Engineer: The target is a DUF2783 domain-containing protein from Betaproteobacteria, possibly just one domain of it: MQSKDLYAGALTLVLRHDLTGCAQSAHQAVDLLQRLAALPTADSDTRSLCEQMCERLLDEVEHAT

The starting binder is a nanobody, numbered sequentially along its chain: EVQLVESGGGLVQAGGSLRLFCAASGFSARLYAIAWLRQAPGKRREWVALITYLGYIEYADSVKDRFTISRDNAKNTVSLQMNSLKPEDTAIYFCARHSVTRASLWGQGTQVTVSS

Predicted complex (target, then binder):
Amino acid sequence: MQSKDLYAGALTLVLRHDLTGCAQSAHQAVDLLQRLAALPTADSDTRSLCEQMCERLLDEVEHAT
Amino acid sequence: EVQLVESGGGLVQAGGSLRLFCAASGFSARLYAIAWLRQAPGKRREWVALITYLGYIEYADSVKDRFTISRDNAKNTVSLQMNSLKPEDTAIYFCARHSVTRASLWGQGTQVTVSS
């Protein structure tokens, strides 16, 4: 249940960032993706994709500062 | 090279306190989820605490209200303050980054021994 909410939230924030450019959504998406990747139930493919997306988003928003 | 190094372990009496440190090199610890895990003899490795990029913090129920995870971005370290220690907290403690691979980057571990 909680993991399902994390997936839904992360998807929404990634899409909002991608479609609108909202940087706050990217920061929040990284946080949720990190929580997903840390779940003991996350399979290796999900964990790897979450981590890759985190690095991409961080590169986009942290290098601006 | 990317590395995590744990320190601060030792022998302490029950009820005492210890502070563990996880020093990161080769990357900025503030950008990643950093976890503490522990493994007692004969037991499976269990997660202990997590701190994320925006500072979300989660603890295992067994250590909640006794342990505090924190991050010092200037020193590129994550620490674990352990208060009210119990013999069952005896374990090797590891810090880990959960952002690049499965169990990701691990430190070598630091031994904590709590005697009665």

Where does it sit?

Analyst: On a helical surface including the target's His27, Asp31, Gln34, Arg35, Ala38, Glu51, Leu58 and Glu62. The binder's CDR2 lies around Asp31, CDR1 reaches Gln34 and Glu62, and CDR3 meets Glu51. Every structure and outcome here comes from computation, with no assay behind it.

Engineer: The residues I change are always the binder's, and the partners I name are the target's. The first variant has Ala33 to Thr in CDR1 and Tyr56 to Arg in CDR2. Ala33 rests against Gln34, and Tyr56 against Arg35. Would skipping it mean missing a better binder?

Analyst: No, drop it; predicted binding declines sharply, and no reliable pose emerges. Arginine may be repelled by the target's Arg35, though Thr33 could contribute.

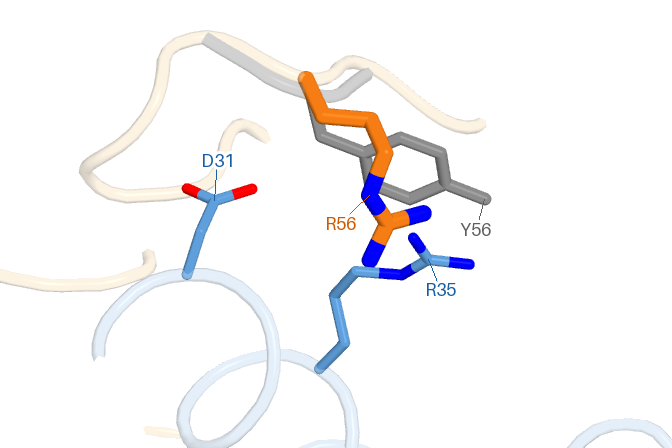
Tyr56 to Arg, overlaid on the earlier pose near Asp31 and Arg35, with the old side chain gray, the new one orange and target residues blue. The close-ups each come from a single predicted structure, whose polar contacts are dashed; the description keeps to bonds found in a majority of the models.

Engineer: Take Ser28 to Pro in CDR1, with Val100 to Ala and Arg102 to Gly in CDR3. Only Val100 has a steady contact, a backbone hydrogen bond to Glu51. Does this disrupt association?

Analyst: No, association is predicted to improve, making this the best design so far. Ala100 lies against Glu51, Gly102 grazes Arg47, and Pro28 has no steady partner. Smaller side chains, and one less positive charge near Arg47, may help CDR3 settle.

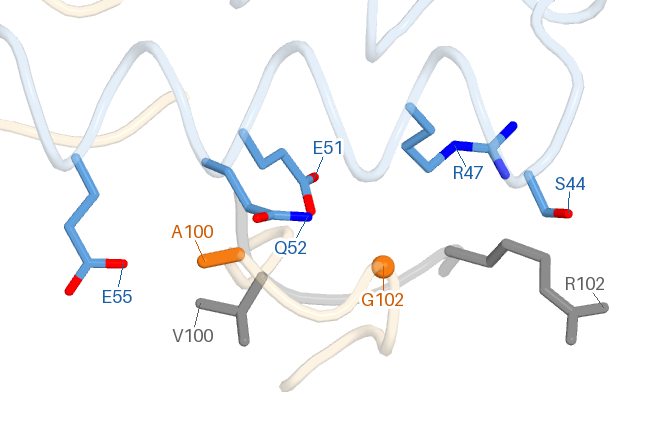
Val100 to Ala and Arg102 to Gly, with the target's Ser44, Arg47, Glu51, Gln52 and Glu55.

Engineer: Would Ala33 to Val, Gly55 to Ser and His98 to Leu be a step backward? Ala33 meets Gln34, Gly55 in CDR2 brushes Asp31, and His98 in CDR3 leans on Glu51.

Analyst: Yes, predicted binding worsens greatly. The variant has no dependable placement, so contacts cannot say whether one change or the combination is responsible.

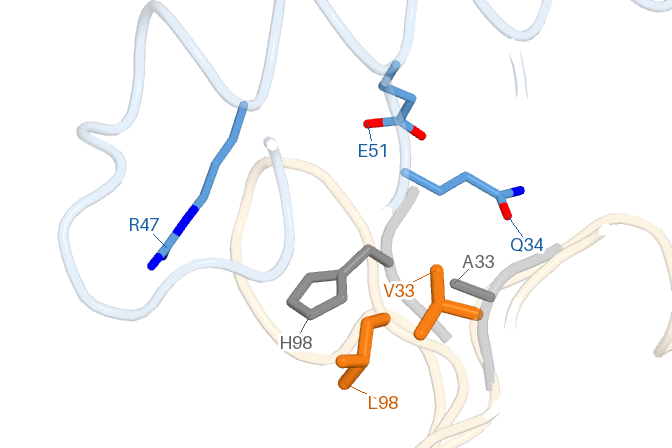
Ala33 to Val and His98 to Leu, with the target's Gln34, Arg47 and Glu51.

Engineer: I'm tempted to drop Tyr53 to His, Leu54 to Asn and Gly55 to Lys, all in CDR2. Tyr53 hydrogen-bonds to His27 and Glu62, contacts Val30 and Leu58, and makes backbone bonds with Asp31 and Gln34. Leu54 covers His27, Gln28 and Asp31, which Gly55 skims. Would I miss anything?

Analyst: No, expected binding falls steeply, with no credible pose. The loop probably loses nonpolar surface it needs against the helix.

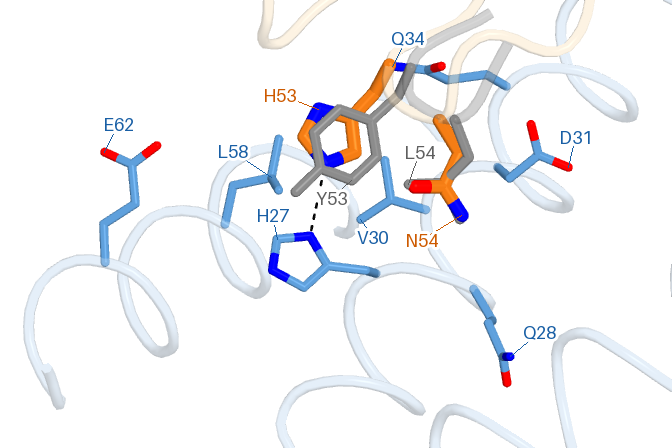
Tyr53 to His and Leu54 to Asn, with target residues including His27, Val30, Asp31 and Glu62.

Engineer: Do Leu31 to Phe, Leu54 to Phe and Ser99 to Asn disrupt association? Leu31 in CDR1 lies against Leu58 and Glu62, with a backbone bond to Gln34. Leu54 sits over His27, Gln28 and Asp31, and Ser99 in CDR3 grazes Glu51.

Analyst: Yes, severely in the prediction, which finds no convincing complex. Phenylalanine keeps the nonpolar character, but its rigid ring may not fit one or both leucine sites.

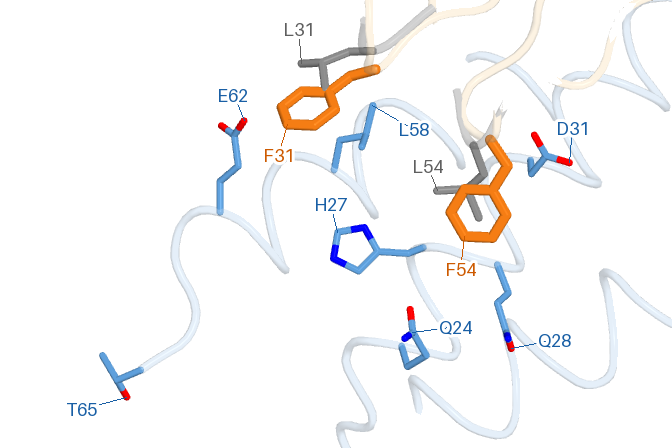
Leu54 to Phe and Leu31 to Phe, with target residues including His27, Asp31, Leu58 and Glu62.

Engineer: Would Gly55 to Ser with Thr101 to Ser in CDR3 set us back? The old residues only brush Asp31 and Ser48, respectively.

Analyst: No, it is a predicted step forward, and we keep both. The serines make the same light contacts, while the binder's His98 gains Ala37 and its Gly102 forms a backbone bond with Arg47. That suggests a small repositioning of CDR3.

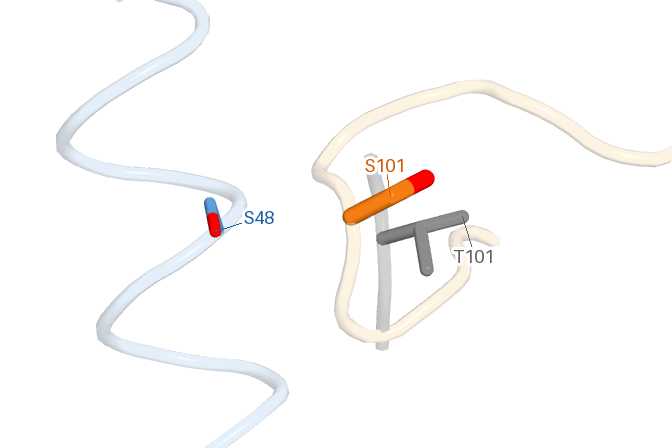
Thr101 to Ser beside the target's Ser48.

Engineer: Would omitting Tyr53 to Lys, Leu54 to Gly and Gly102 to Ala cost us a better binder? Tyr53 spans His27, Val30, Leu58 and Glu62, Leu54 covers Gln28 and Asp31, and Gly102 bonds to Arg47.

Analyst: No, drop it; computed binding is far weaker and the pose is unresolved. Removing both the ring and the leucine side chain plausibly strips CDR2 of its packing surface.

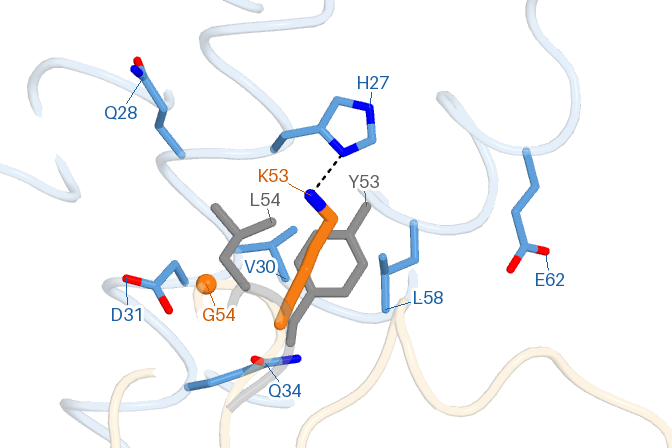
Tyr53 to Lys and Leu54 to Gly, with target residues including His27, Gln28, Asp31 and Leu58.

Engineer: Consider Leu31 to Lys and His98 to Leu. Leu31 touches Gln34, Leu58 and Glu62, while His98 rests against Ala37, Arg47 and Glu51. Is association disrupted?

Analyst: Yes, it is predicted to weaken. Lys31 keeps Gln34 and Leu58 and forms a salt bridge with Glu62, and Leu98 meets Ala38. The binder's Ala100 gains Glu51, but its Arg30 and Tyr53 lose their bonds to Glu62, and Gly102 loses its bond to Arg47. In this setting, the losses seem to outweigh the gains.

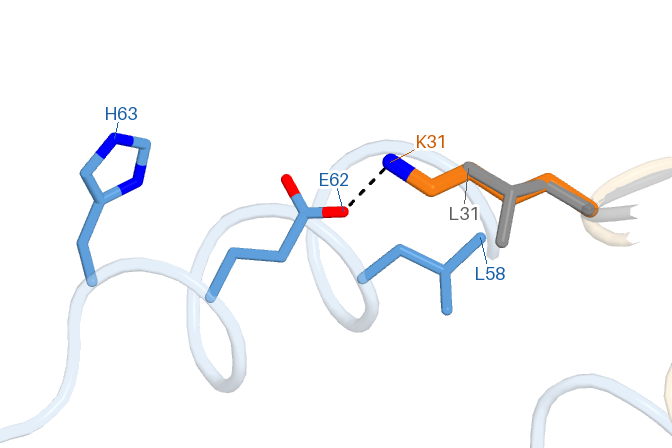
Leu31 to Lys, with the target's Leu58, Glu62 and His63.

Engineer: Are Tyr53 to Phe and Leu54 to Asp a step backward? Tyr53 hydrogen-bonds to His27 and Glu62, and Leu54 lies on Gln28 and Asp31.

Analyst: Yes, modelled binding is much worse, without a trustworthy pose. Phenylalanine lacks the hydrogen-bonding hydroxyl, and aspartate would put negative charge beside the target's Asp31. Either could matter.

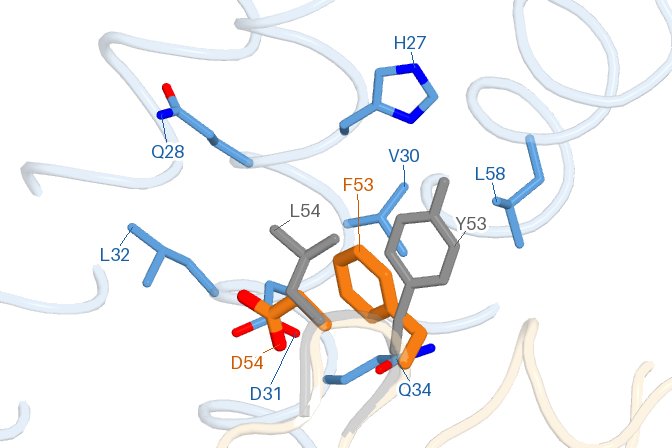
Tyr53 to Phe and Leu54 to Asp, overlaid on the earlier pose near target residues including His27, Gln28 and Asp31.

Engineer: Suppose I drop the variant with Tyr53, Ala100 and Gly102 each changed to His. Tyr53 stretches from His27 to Leu58 and Glu62, and the other two make backbone bonds with Ser48 and Arg47, respectively. Do I lose a better binder?

Analyst: No, predicted binding declines. His53 retains His27, Val30 and the backbone bonds but loses Leu58 and Glu62, probably because it is shorter. His100 meets Glu51, Gln52 and Glu55, and His102 has no steady partner. The binder's His98 gives up Ala37 and gains a hydrogen bond to Glu51.

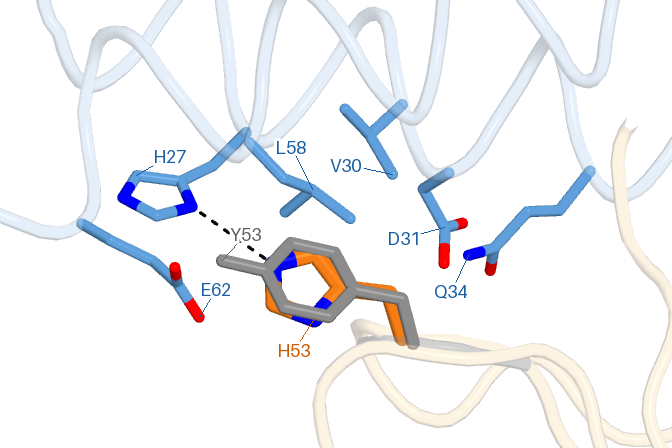
Tyr53 to His, with the target's His27, Val30, Asp31, Gln34, Leu58 and Glu62.

Engineer: Do Ala33 to Val, Ser99 to Gly and Ala103 to Tyr disrupt association? Ala33 contacts Gln34, Ser99 skims Glu51, and Ala103 in CDR3 has no lasting contact.

Analyst: No, the prediction favors association, and this becomes the best design so far. Val33 stays on Gln34, Gly99 brushes Arg47 and Glu51, and Tyr103 grazes Ala38. The binder's His98 takes over Ala38 from its Leu50 and hydrogen-bonds to Glu51, while Ala100 switches its backbone bond from Ser48 to Arg47. Glycine's flexibility may allow this rearrangement, but no change is isolated.

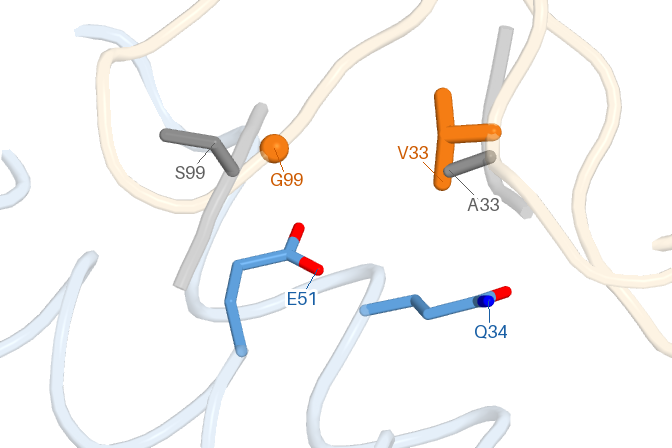
Ala33 to Val and Ser99 to Gly, with the target's Gln34 and Glu51.

Engineer: Would Leu54 to Ile, Ala100 to Trp and Ser101 to Asp be a step backward? Leu54 covers Gln28 and Asp31, Ala100 bonds to Arg47 and rests on Ser48, and Ser101 skims Arg47.

Analyst: Yes, a large one by prediction, leaving no reliable pose. Tryptophan may crowd the helix, and even isoleucine's different branching could disturb CDR2.

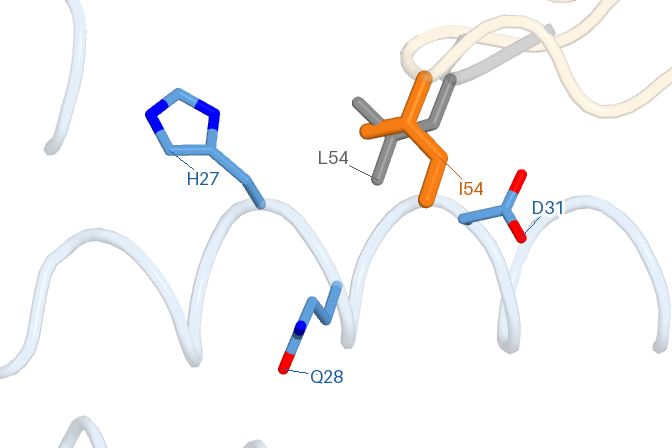
Leu54 to Ile, with the target's His27, Gln28 and Asp31.

Engineer: I'm tempted to skip Tyr32 to Ser in CDR1, Ser55 to Trp and Tyr56 to Asp. Tyr32 brushes Gln34, Ser55 brushes Asp31, and Tyr56 lies along Arg35. Would I miss a better binder?

Analyst: No, expected binding drops sharply and the placement is uncertain. Aspartate complements Arg35 in charge but cannot supply a ring's flat surface. That may matter, as may the other two changes.

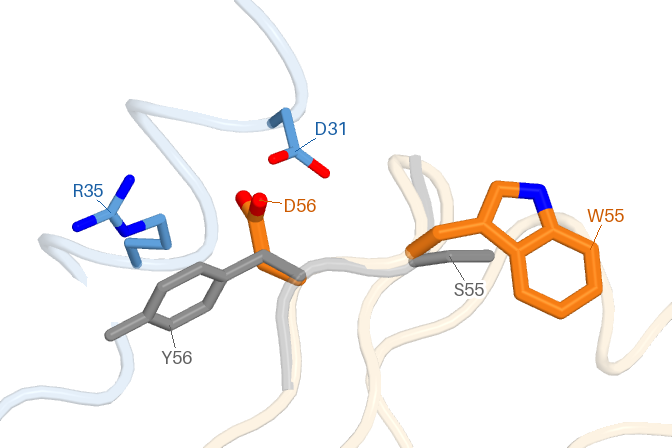
Tyr56 to Asp and Ser55 to Trp, overlaid on the earlier pose near the target's Asp31 and Arg35.

Engineer: Do Leu31 to Lys, Ile57 to Thr and His98 to Leu disrupt association? Leu31 meets Gln34, Leu58 and Glu62, and Ile57 in CDR2 has no steady partner. His98 contacts Ala37, Ala38 and Arg47, hydrogen-bonding to Glu51 and the Ala37 backbone.

Analyst: No, association is predicted to strengthen, so all three carry forward. Lys31 again pairs with Glu62, which the binder's Arg30 and Tyr53 release. Leu98 forfeits the hydrogen bonds but nestles against Ala37, Ala38 and Arg47, and Gly99 gains a backbone bond to Arg47. Thr57 makes no steady contact.

The same Lys31 and Leu98 pair fares worse in the earlier variant. The difference presumably comes from Thr57 or from the inherited Val33, Gly99 and Tyr103.

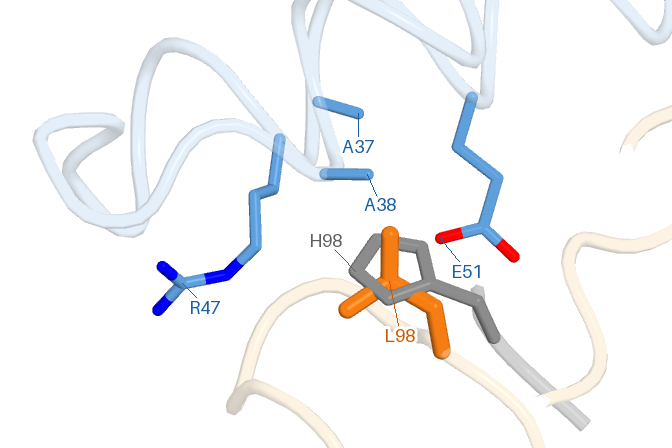
His98 to Leu, with the target's Ala37, Ala38, Arg47 and Glu51.

Engineer: Would Tyr53 to Asp, Tyr56 to Glu and Gly102 to Trp set us back? Tyr53 bonds to His27 and contacts Val30 and Leu58, Tyr56 rests on Arg35, and Gly102 grazes Arg47.

Analyst: Yes, predicted binding is far worse, with no credible complex. Both rings give way to acids near the target's Asp31, which probably costs packing and adds repulsion.

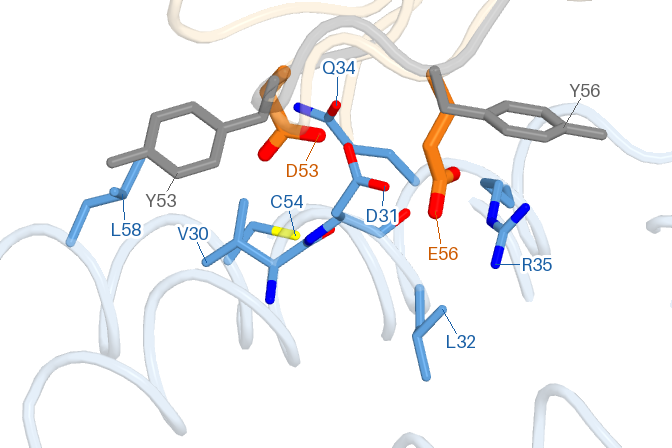
Tyr53 to Asp and Tyr56 to Glu, overlaid on the earlier pose near target residues including Val30, Asp31, Arg35 and Leu58.

Engineer: Is anything lost by dropping Thr52 to Tyr with Leu98 to Lys? Thr52 in CDR2 hydrogen-bonds to Asp31, and Leu98 sits against Ala37, Ala38 and Arg47.

Analyst: No, computed binding declines greatly and no dependable pose remains. Tyrosine may be too large for threonine's place, and lysine would bring positive charge to a nonpolar patch beside Arg47.

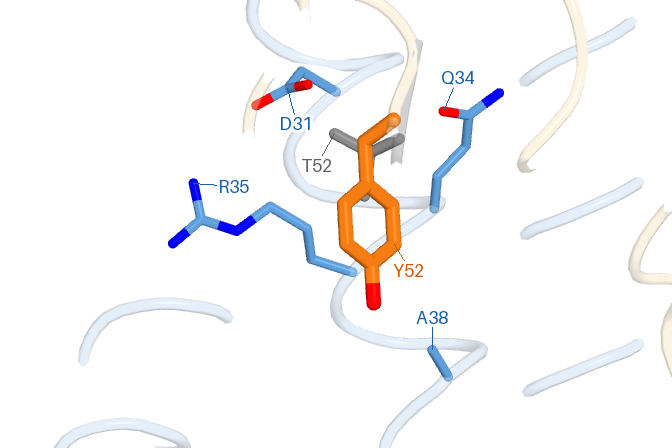
Thr52 to Tyr, with the target's Asp31, Gln34, Arg35 and Ala38.

Engineer: Do Leu50 to Ser in CDR2, Gly99 to Glu and Gly102 to Pro disrupt association? Leu50 skims Ala38, Gly99 makes a backbone bond with Arg47, and Gly102 brushes that same arginine.

Analyst: Yes, heavily, according to the prediction. Ser50 has no steady contact, Glu99 loses the bond and merely grazes Glu51, and Pro102 still brushes Arg47. The binder's Leu98 also leaves Arg47. Replacing both glycines may keep CDR3 from following the helix.

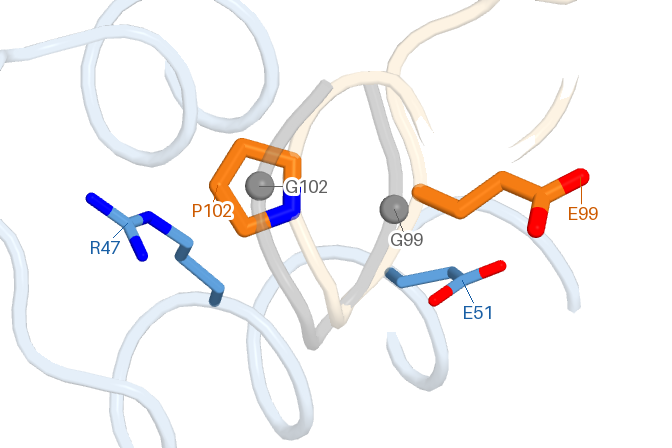
Gly99 to Glu and Gly102 to Pro, with the target's Arg47 and Glu51.

Engineer: Would Lys31 to Gln, Tyr32 to Thr and Ser55 to Asn be a step backward? Lys31 has its salt bridge to Glu62, Tyr32 lightly touches Gln34 and Glu51, and Ser55 skims Asp31.

Analyst: Yes, predicted binding worsens. Gln31 keeps Gln34 and Leu58 but offers Glu62 only a neutral hydrogen bond. Thr32 brushes just Gln34, and Asn55 still skims Asp31. Losing the charge pair is a plausible cause, though not an isolated one.

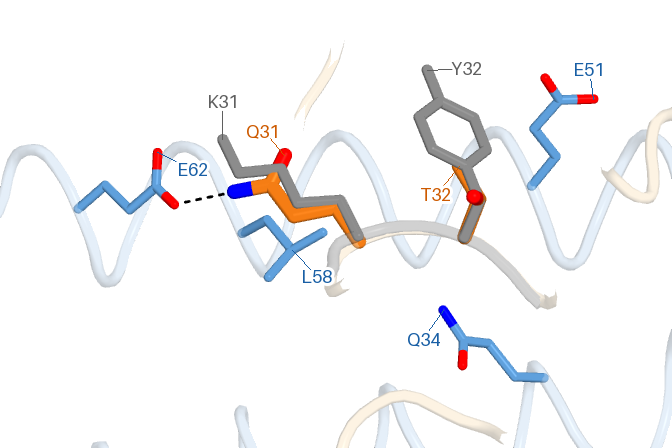
Lys31 to Gln and Tyr32 to Thr, with the target's Gln34, Glu51, Leu58 and Glu62.

Engineer: Which design comes out best overall?

Analyst: The one that adds Lys31, Thr57 and Leu98 to the earlier gains. It is predicted to bind far better than the start, with a confidently modelled interface: EVQLVESGGGLVQAGGSLRLFCAASGFPARKYVIAWLRQAPGKRREWVALITYLSYTEYADSVKDRFTISRDNAKNTVSLQMNSLKPEDTAIYFCARLGASGYSLWGQGTQVTVSS

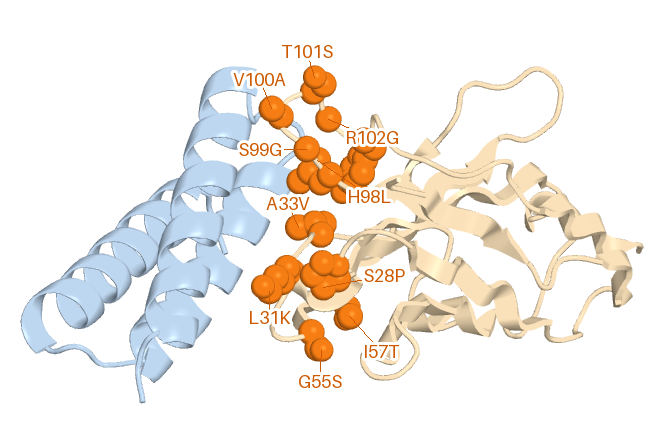
The whole final complex, with the target pale blue, the binder pale orange and side chains that differ from the start as orange spheres.

Engineer: So what does this target want from a binder?

Analyst: The predictions favor an intact CDR2 core. That means a small hydrogen-bonding Thr52 at the target's Asp31, Tyr53 across His27, Val30 and Leu58, Leu54 over Gln28 and Asp31, and an aromatic Tyr56 against Arg35. Every variant altering these fares worse, though always with other changes present.

In CDR1, they favor a compact Val33 against Gln34 and, in the final setting, a long, positive Lys31 reaching past Leu58 to Glu62. In CDR3, that setting suits a nonpolar Leu98 on Ala37 and Ala38, followed by small residues, with the Gly99 and Ala100 backbones bonding to Arg47.

They argue against acids or lost rings in the CDR2 core, and against bulky or rigid replacements at binder positions 99 to 102. They also favor judging changes in context, since Val33, Ser55, Lys31 and Leu98 each appear in both losing and winning variants.